The target is the DUF4251 domain-containing protein of Christiangramia aestuarii.

Target sequence: MYRSRFQNFIFKYIFFLSGLLLLNSCGGSKNNMEQEDFNELSQLVESGKFEIENTWAIPLGGGNINLIGNPNSIEIMGDSVEVYLPYFGVRQSGGSYDGEAGIKLKDKIRNLKVDEDPTKGKIDFKFETSQNTENLNFIISLYSNNKARTQVISSQRTSISYDGIISKLEKN

Starting nanobody, numbered sequentially along the chain: QVQLVESGGGLVQVGGSLRLSCVVSGSVDSPFKMGWYRQAPGKRREMVADIFIGGSTKYAGSVKGRFTISRDNAKKTSYLQMNNVKPEDTGVYYCRLNAGDEYWGQGTQVTVSS

Predicted complex (target, then binder):
Amino acid sequence: MYRSRFQNFIFKYIFFLSGLLLLNSCGGSKNNMEQEDFNELSQLVESGKFEIENTWAIPLGGGNINLIGNPNSIEIMGDSVEVYLPYFGVRQSGGSYDGEAGIKLKDKIRNLKVDEDPTKGKIDFKFETSQNTENLNFIISLYSNNKARTQVISSQRTSISYDGIISKLEKN
Amino acid sequence: QVQLVESGGGLVQVGGSLRLSCVVSGSVDSPFKMGWYRQAPGKRREMVADIFIGGSTKYAGSVKGRFTISRDNAKKTSYLQMNNVKPEDTGVYYCRLNAGDEYWGQGTQVTVSS
């Protein structure tokens, strides 16, 4: 009878000590890592040489589509952008000769707006581009955890969003 | 190689104006971000102004409303228009650019005299 109470006391004491150690180890390093993460994001964006690869397509009507295993990218290199994105939605006007080919272009960035908010750990990266006669607005929200949300607003198709990851562009 | 050449520094009276220029040469066709930093004697180098290739700008609080950054992408040049200068604007002004890598100029001295 005394053994079960003694074992419960020791287990509670060990659990309490373990919990106390975990609480003490996290405070200071967490704040430094969040600031360092934003600084790294800012440095990457400001280099003008990065890519976004998406894991989800989010059509206007809903029904998220998993893109794992489907190559896609938004590549920024200086004043140039190269886009290869699958498209899901409705074409309202115009038409591609190749049917439901996605958003595939290489063009110059126009009207670039970059807004960095270190207090929110967020960078807004907005620009205009085109594909043949289709005008496209890219509205990209970038976060300190390297997550990216891209909204594409089209002159010819219903808008679509993508969830993905920003990383360094290894292309020269 | 990439080279940044600052010019336009010198002596200016309090309340006066000065225009700095930075010309980029070498294998950088379109610098994504260009900027100006300054270092006063015995102080750390600090940001003054930044400009992205699309024209978005950012200023240090101490110069906002007095300084204007601009760029000419065709000439690969950035400009810092310094108006209503104060004694605390004295220092070495460095051109900076980001184009994959970060590059710095040699600096140009600005001295504000009373």

All structures, and all verdicts on whether binding rises, falls or holds steady, are computed rather than measured.

Q: What happens when the binder's CDR2 changes Ile53 to Thr and Ser56 to Gly?

A: The modelled interaction gets much weaker, and no reliable pose emerges. Ile53 rests against target Asp79, and Ser56 hydrogen-bonds to the backbone of target Val114. Threonine offers less nonpolar surface and glycine has no hydroxyl, so either replacement could be responsible.

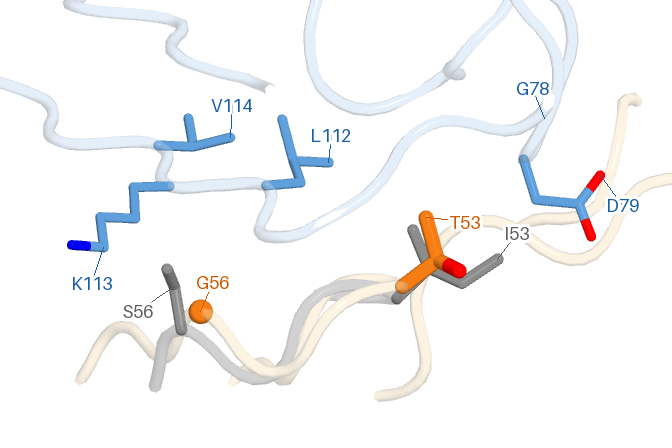
Ile53 to Thr and Ser56 to Gly near target Asp79 and Val114, with old side chains gray, new ones orange and target residues blue. Only one of the repeated predictions is pictured each time, with dashes for its possible hydrogen bonds; the discussion ignores those that don't recur across predictions.

Q: How does Phe32 to Arg, in the binder's CDR1, fare?

A: Predicted binding falls sharply. Phe32 nestles among target Glu46, Ser47, Gly48, Gly78, Leu112 and Phe125, while the arginine candidate finds no dependable placement. This partly hydrophobic site probably accommodates a charge poorly.

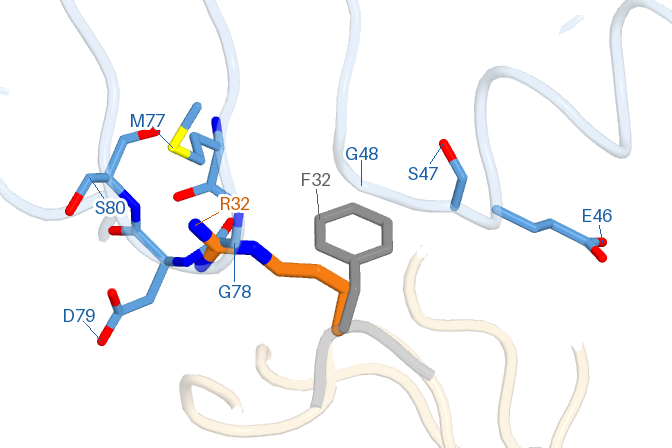
Phe32 to Arg, laid onto the parent's pose, near target Glu46, Gly48 and Gly78.

Q: What about Asn98 to Glu in the binder's CDR3?

A: The computed interaction is far weaker, with no trustworthy pose. Asn98 only grazes target Glu46, but a glutamate would bring like charges together, which may explain the loss.

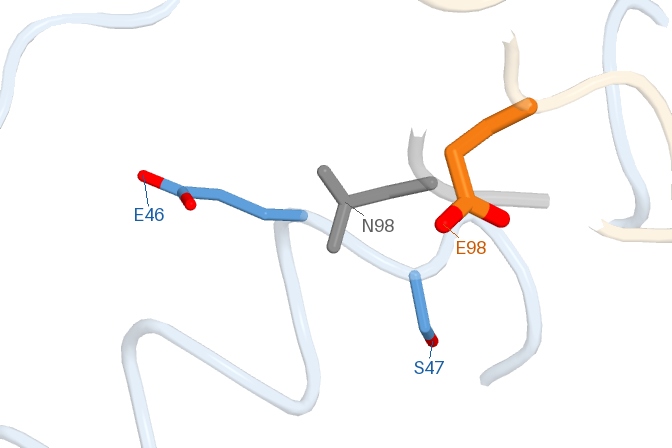
Asn98 to Glu beside target Glu46 and Ser47.

Q: What follows from pairing Ile53 to Glu with Asn98 to His in the binder?

A: Modelled binding weakens greatly, and the complex becomes uncertain. Glu53 could repel target Asp79, which the isoleucine touches, and histidine may fit badly near target Glu46. The two effects cannot be separated.

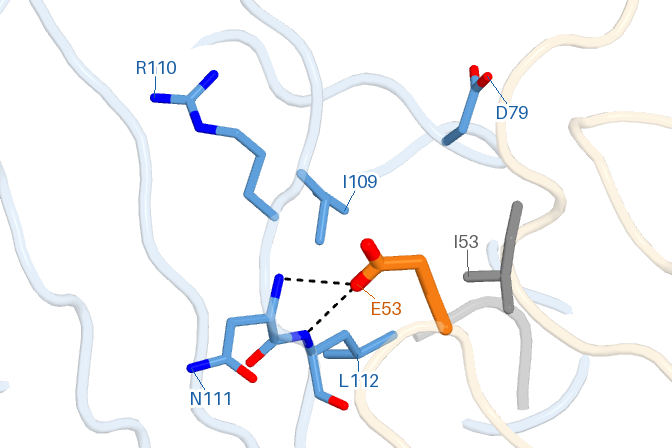
Ile53 to Glu near target Asp79, Ile109 and Leu112.

Q: Suppose the binder changes Lys33 to Ala and Gly100 to Ala?

A: A much weaker interaction is predicted, without a settled pose. Alanine cannot keep Lys33's salt bridge to target Glu46, and a methyl at position 100 might disturb the CDR3 backbone's hydrogen bond to target Ser47. Either could contribute.

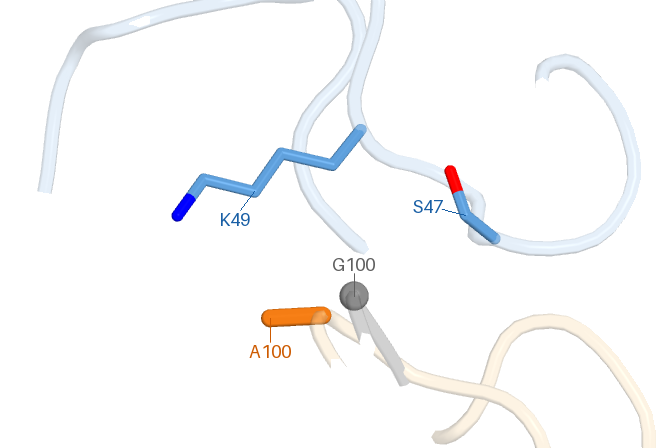
Gly100 to Ala, laid onto the parent's pose, near target Ser47 and Lys49.

Q: What does Lys33 to Tyr do in the binder's CDR1?

A: The modelled interaction gets stronger, and this candidate becomes the parent sequence. Tyrosine gives up the salt bridge but still lies against target Glu46. Binder Asn98 gains a hydrogen bond to the backbone of target Gln43 and contact with Ser47, while binder Gly100 loses its bond to Ser47. The ring's packing and this rearrangement apparently outweigh the losses.

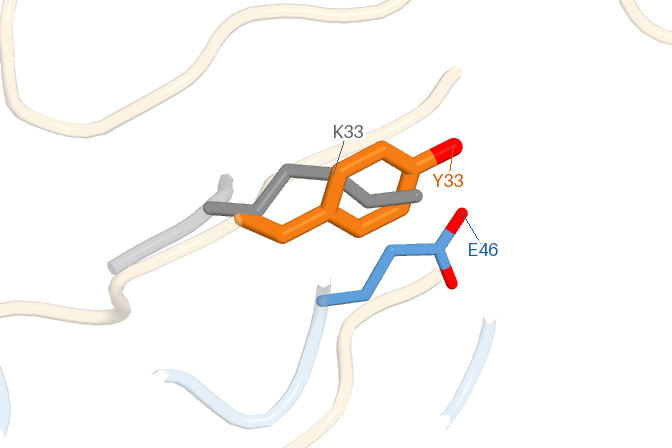
Lys33 to Tyr beside target Glu46.

Q: And Phe52 to Thr, in the binder's CDR2?

A: Computed binding drops steeply, leaving no convincing pose. Phe52 lies against target Glu46 and Val114, and a small, polar threonine probably cannot span that surface.

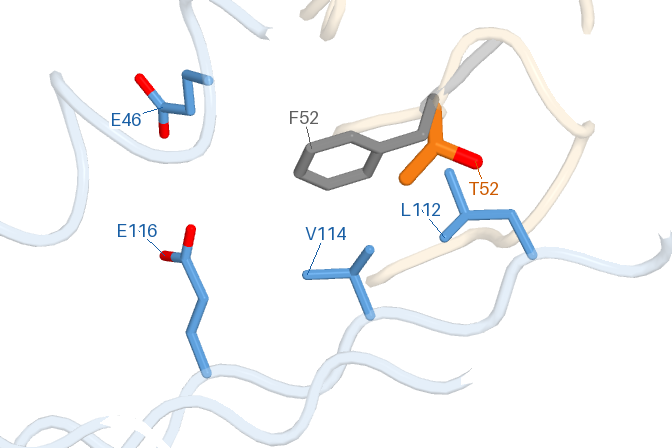
Phe52 to Thr, laid onto the parent's pose, near target Glu46, Leu112 and Val114.

Q: What comes of the binder replacements Ser30 to Ile and Ala99 to Asn?

A: The predicted interaction strengthens, and both enter the parent sequence. Position 30, in CDR1, has no lasting target contact before or after. In CDR3, Asn99 brushes target Ser47 and Lys49, where alanine made no stable contact. Such light touches hardly explain the gain, and neither replacement can be credited alone.

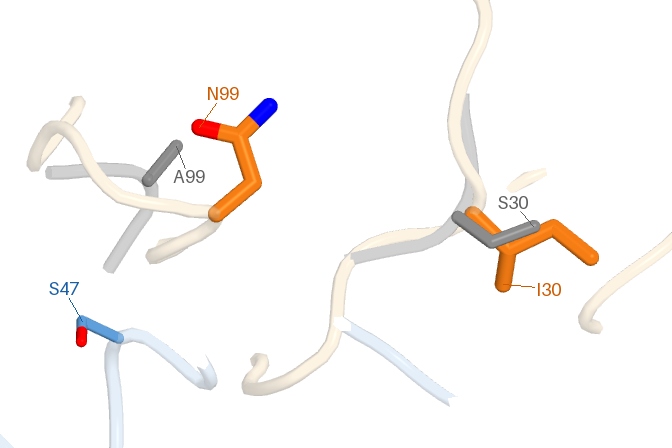
Ala99 to Asn and Ser30 to Ile, with target Ser47.

Q: How does the binder respond to Asp29 to Ser in CDR1?

A: Its modelled interaction becomes far weaker, and its placement unreliable. Asp29 has no persistent contact with the target, so contacts offer no explanation. It may help shape the loop carrying Phe32.

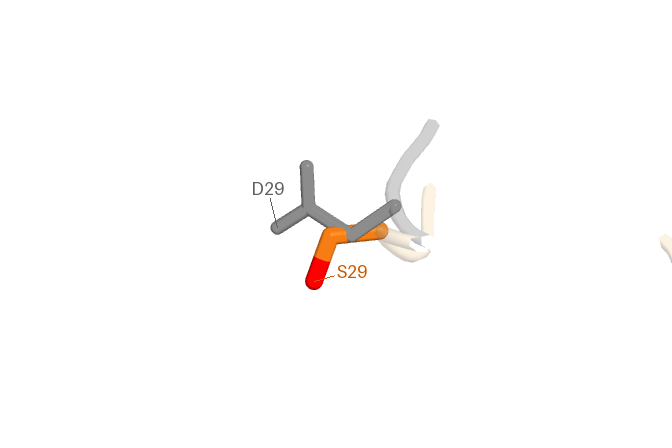
Asp29 to Ser, laid onto the parent's pose, with no target residue close enough to draw.

Q: What if the binder's Tyr33 goes to Arg?

A: Predicted binding is much weaker, with no credible pose. Arginine could in principle pair with target Glu46, against which Tyr33 rests. Since tyrosine also outperforms lysine, the ring's fit seems to matter more here than positive charge.

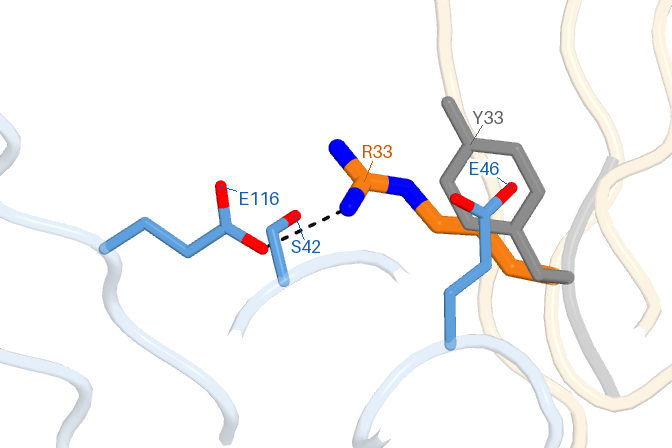
Tyr33 to Arg near target Ser42, Glu46 and Glu116.

Q: What is the effect of Phe32 to Ala in the binder?

A: The computed interaction weakens severely, and no pose is dependable. A methyl group probably leaves empty the space that the ring fills among target Glu46, Gly48, Gly78, Leu112 and Phe125.

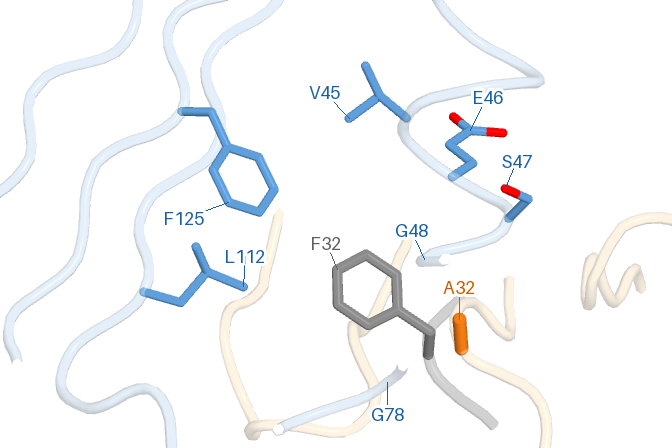
Phe32 to Ala among target Gly48, Gly78, Leu112 and Phe125.

Q: How do Phe32 to Trp and Ser56 to Trp work together in the binder?

A: They make the modelled interaction far weaker and the pose uncertain. The larger ring may crowd Phe32's site, while Trp56 lacks the hydroxyl that serine can offer target Val114. Their shares of the loss are unknown.

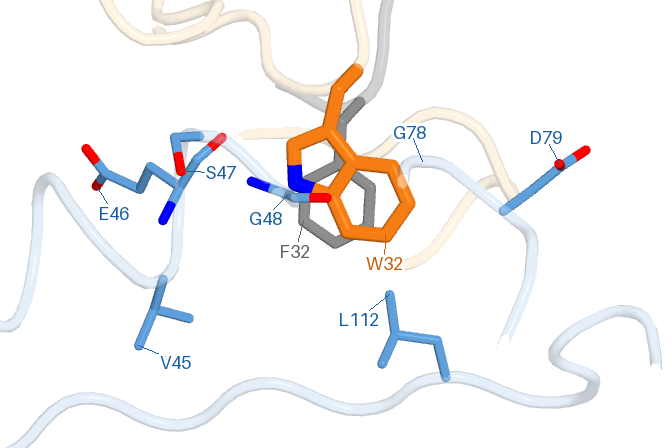
Phe32 to Trp near target Gly48, Gly78 and Leu112.

Q: What does the binder's Phe32 to Arg do in the present parent sequence?

A: Again, predicted binding falls heavily and no reliable pose forms. The replacements acquired since, including neighboring Tyr33, do not appear to make a charged group acceptable beside target Leu112 and Phe125.

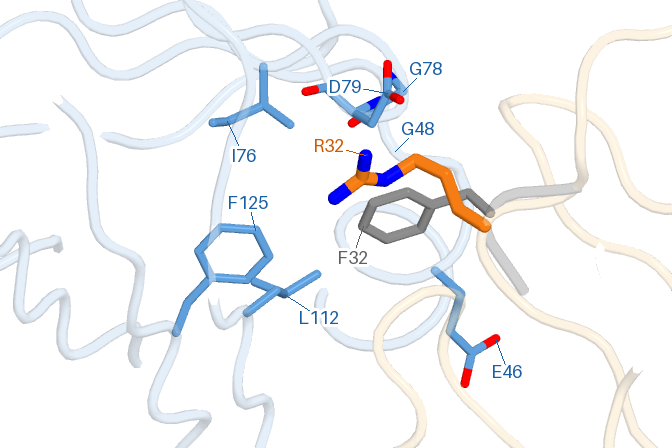
Phe32 to Arg, laid onto the parent's pose, near target Ile76, Leu112 and Phe125.

Q: What about Phe32 to Trp together with Tyr33 to Trp in the binder?

A: The result is a much weaker computed interaction, with no clear placement. Both original rings touch target Glu46, and two adjacent tryptophans may be too bulky there. Trp32 is never tested alone, so its role stays uncertain.

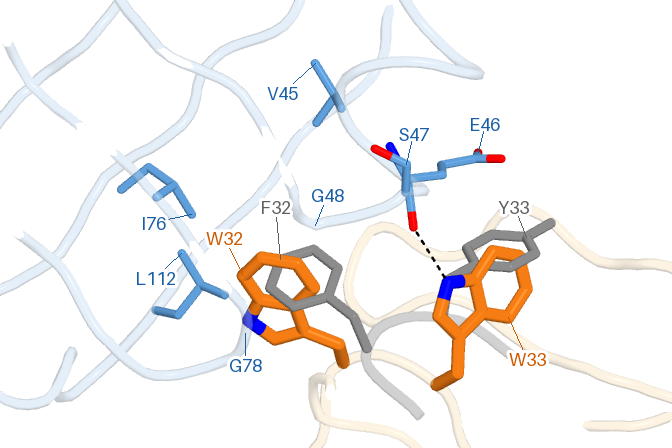
Phe32 to Trp and Tyr33 to Trp near target Glu46, Gly48 and Leu112.

Q: Where does Gly100 to Val take the binder?

A: The modelled interaction gets far weaker, and the pose changes. In the current parent, Gly100 again shares a backbone hydrogen bond with target Ser47. Val100 instead contacts target Tyr84, Leu85 and Pro86 and bonds to the backbone of target Gly102. The original arrangement may need glycine's small size or flexibility.

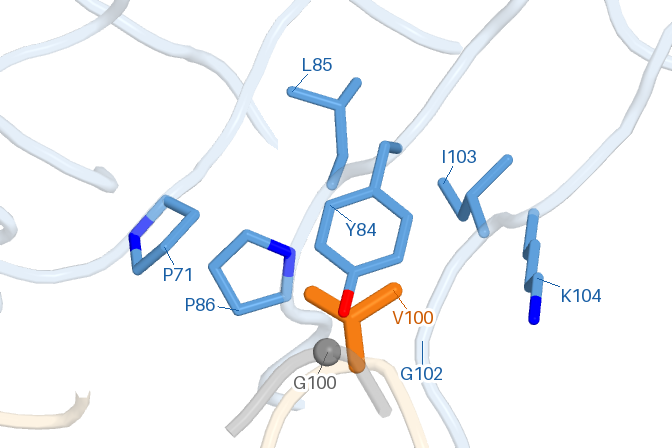
Gly100 to Val, with the old binder laid onto the new pose, near target Tyr84, Leu85, Pro86 and Gly102.

Q: What happens with Val28 to Ile in the binder's CDR1?

A: The modelled interaction gets much stronger, and Ile28 joins the parent sequence. Neither residue keeps steady contact with the target. However, binder Phe52 gains contacts with target Val45 and Leu112, and binder Ile53 also reaches Leu112. The extra carbon may act indirectly, settling the loops against this hydrophobic patch.

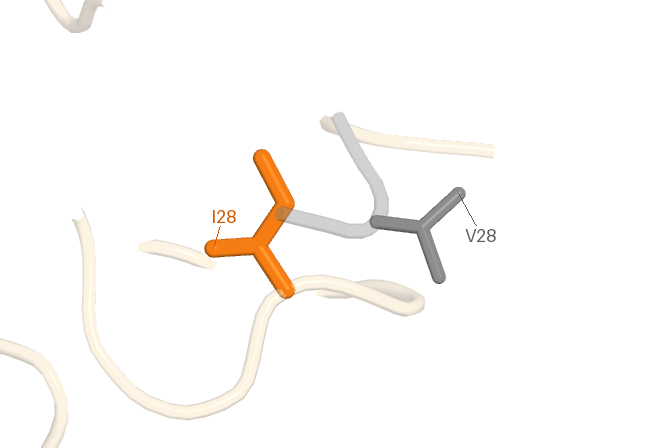
Val28 to Ile, with no target residue close enough to draw.

Q: How does Gly54 to Arg, in the binder's CDR2, turn out?

A: Predicted binding weakens drastically, with no secure pose. Gly54 only skims target Leu112. Arginine might crowd that spot, strain the loop or be repelled by nearby target Arg110 and Lys113.

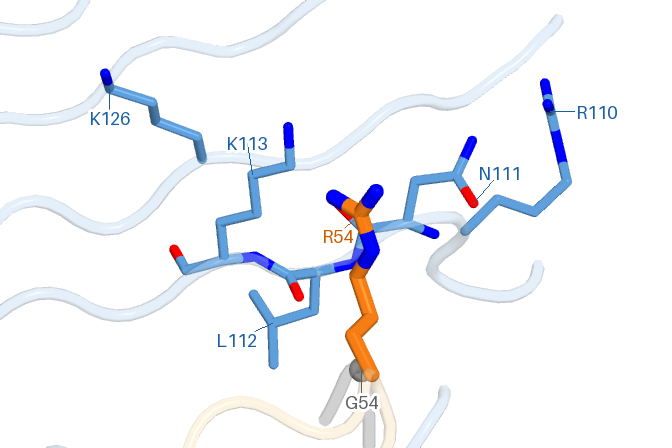
Gly54 to Arg, laid onto the parent's pose, near target Arg110, Leu112 and Lys113.

The best design overall carries Val28 to Ile, Ser30 to Ile, Lys33 to Tyr and Ala99 to Asn. Its interface is confidently modelled, and its predicted interaction is far stronger than the starting nanobody's.

Final sequence: QVQLVESGGGLVQVGGSLRLSCVVSGSIDIPFYMGWYRQAPGKRREMVADIFIGGSTKYAGSVKGRFTISRDNAKKTSYLQMNNVKPEDTGVYYCRLNNGDEYWGQGTQVTVSS

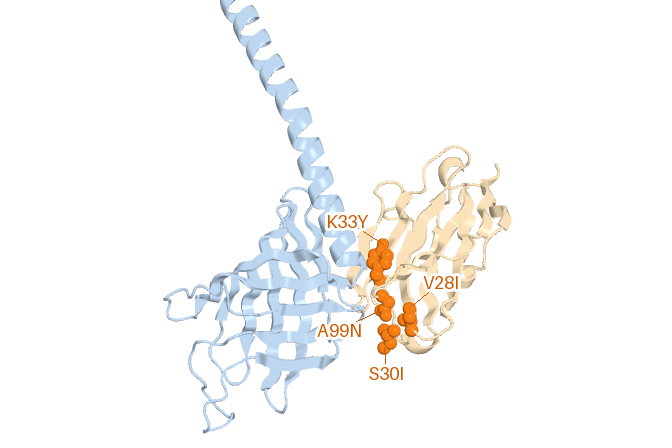
The final complex, with the target pale blue, the binder pale orange and side chains that differ from the start as orange spheres.

For this target, the predictions favor aromatic packing supported by hydrogen bonds to its backbone. They favor phenylalanine at binder position 32, against target Gly48, Ile76, Gly78, Leu112 and Phe125, and tyrosine at 33, against Glu46. Binder Phe52 covers target Val45, Glu46, Leu112 and Val114, with binder Ile53 adding to the packing on Leu112. The binder's Ser56 and Gly100 bond to the backbone of target Val114 and Ser47, respectively, and its neutral Asn98 sits against Glu46 and Ser47.

Binder Lys58 and Arg96 form salt bridges with target Glu46, while binder Asp50 puts a like charge near it, but no candidate tests these three. Away from direct contact, the predictions favor Ile28 and Asp29 in the binder, along with the pair Ile30 and Asn99. They disfavor arginine at binder positions 32, 33 and 54, glutamate at 98, valine at 100, and small side chains in place of the rings at 32 and 52.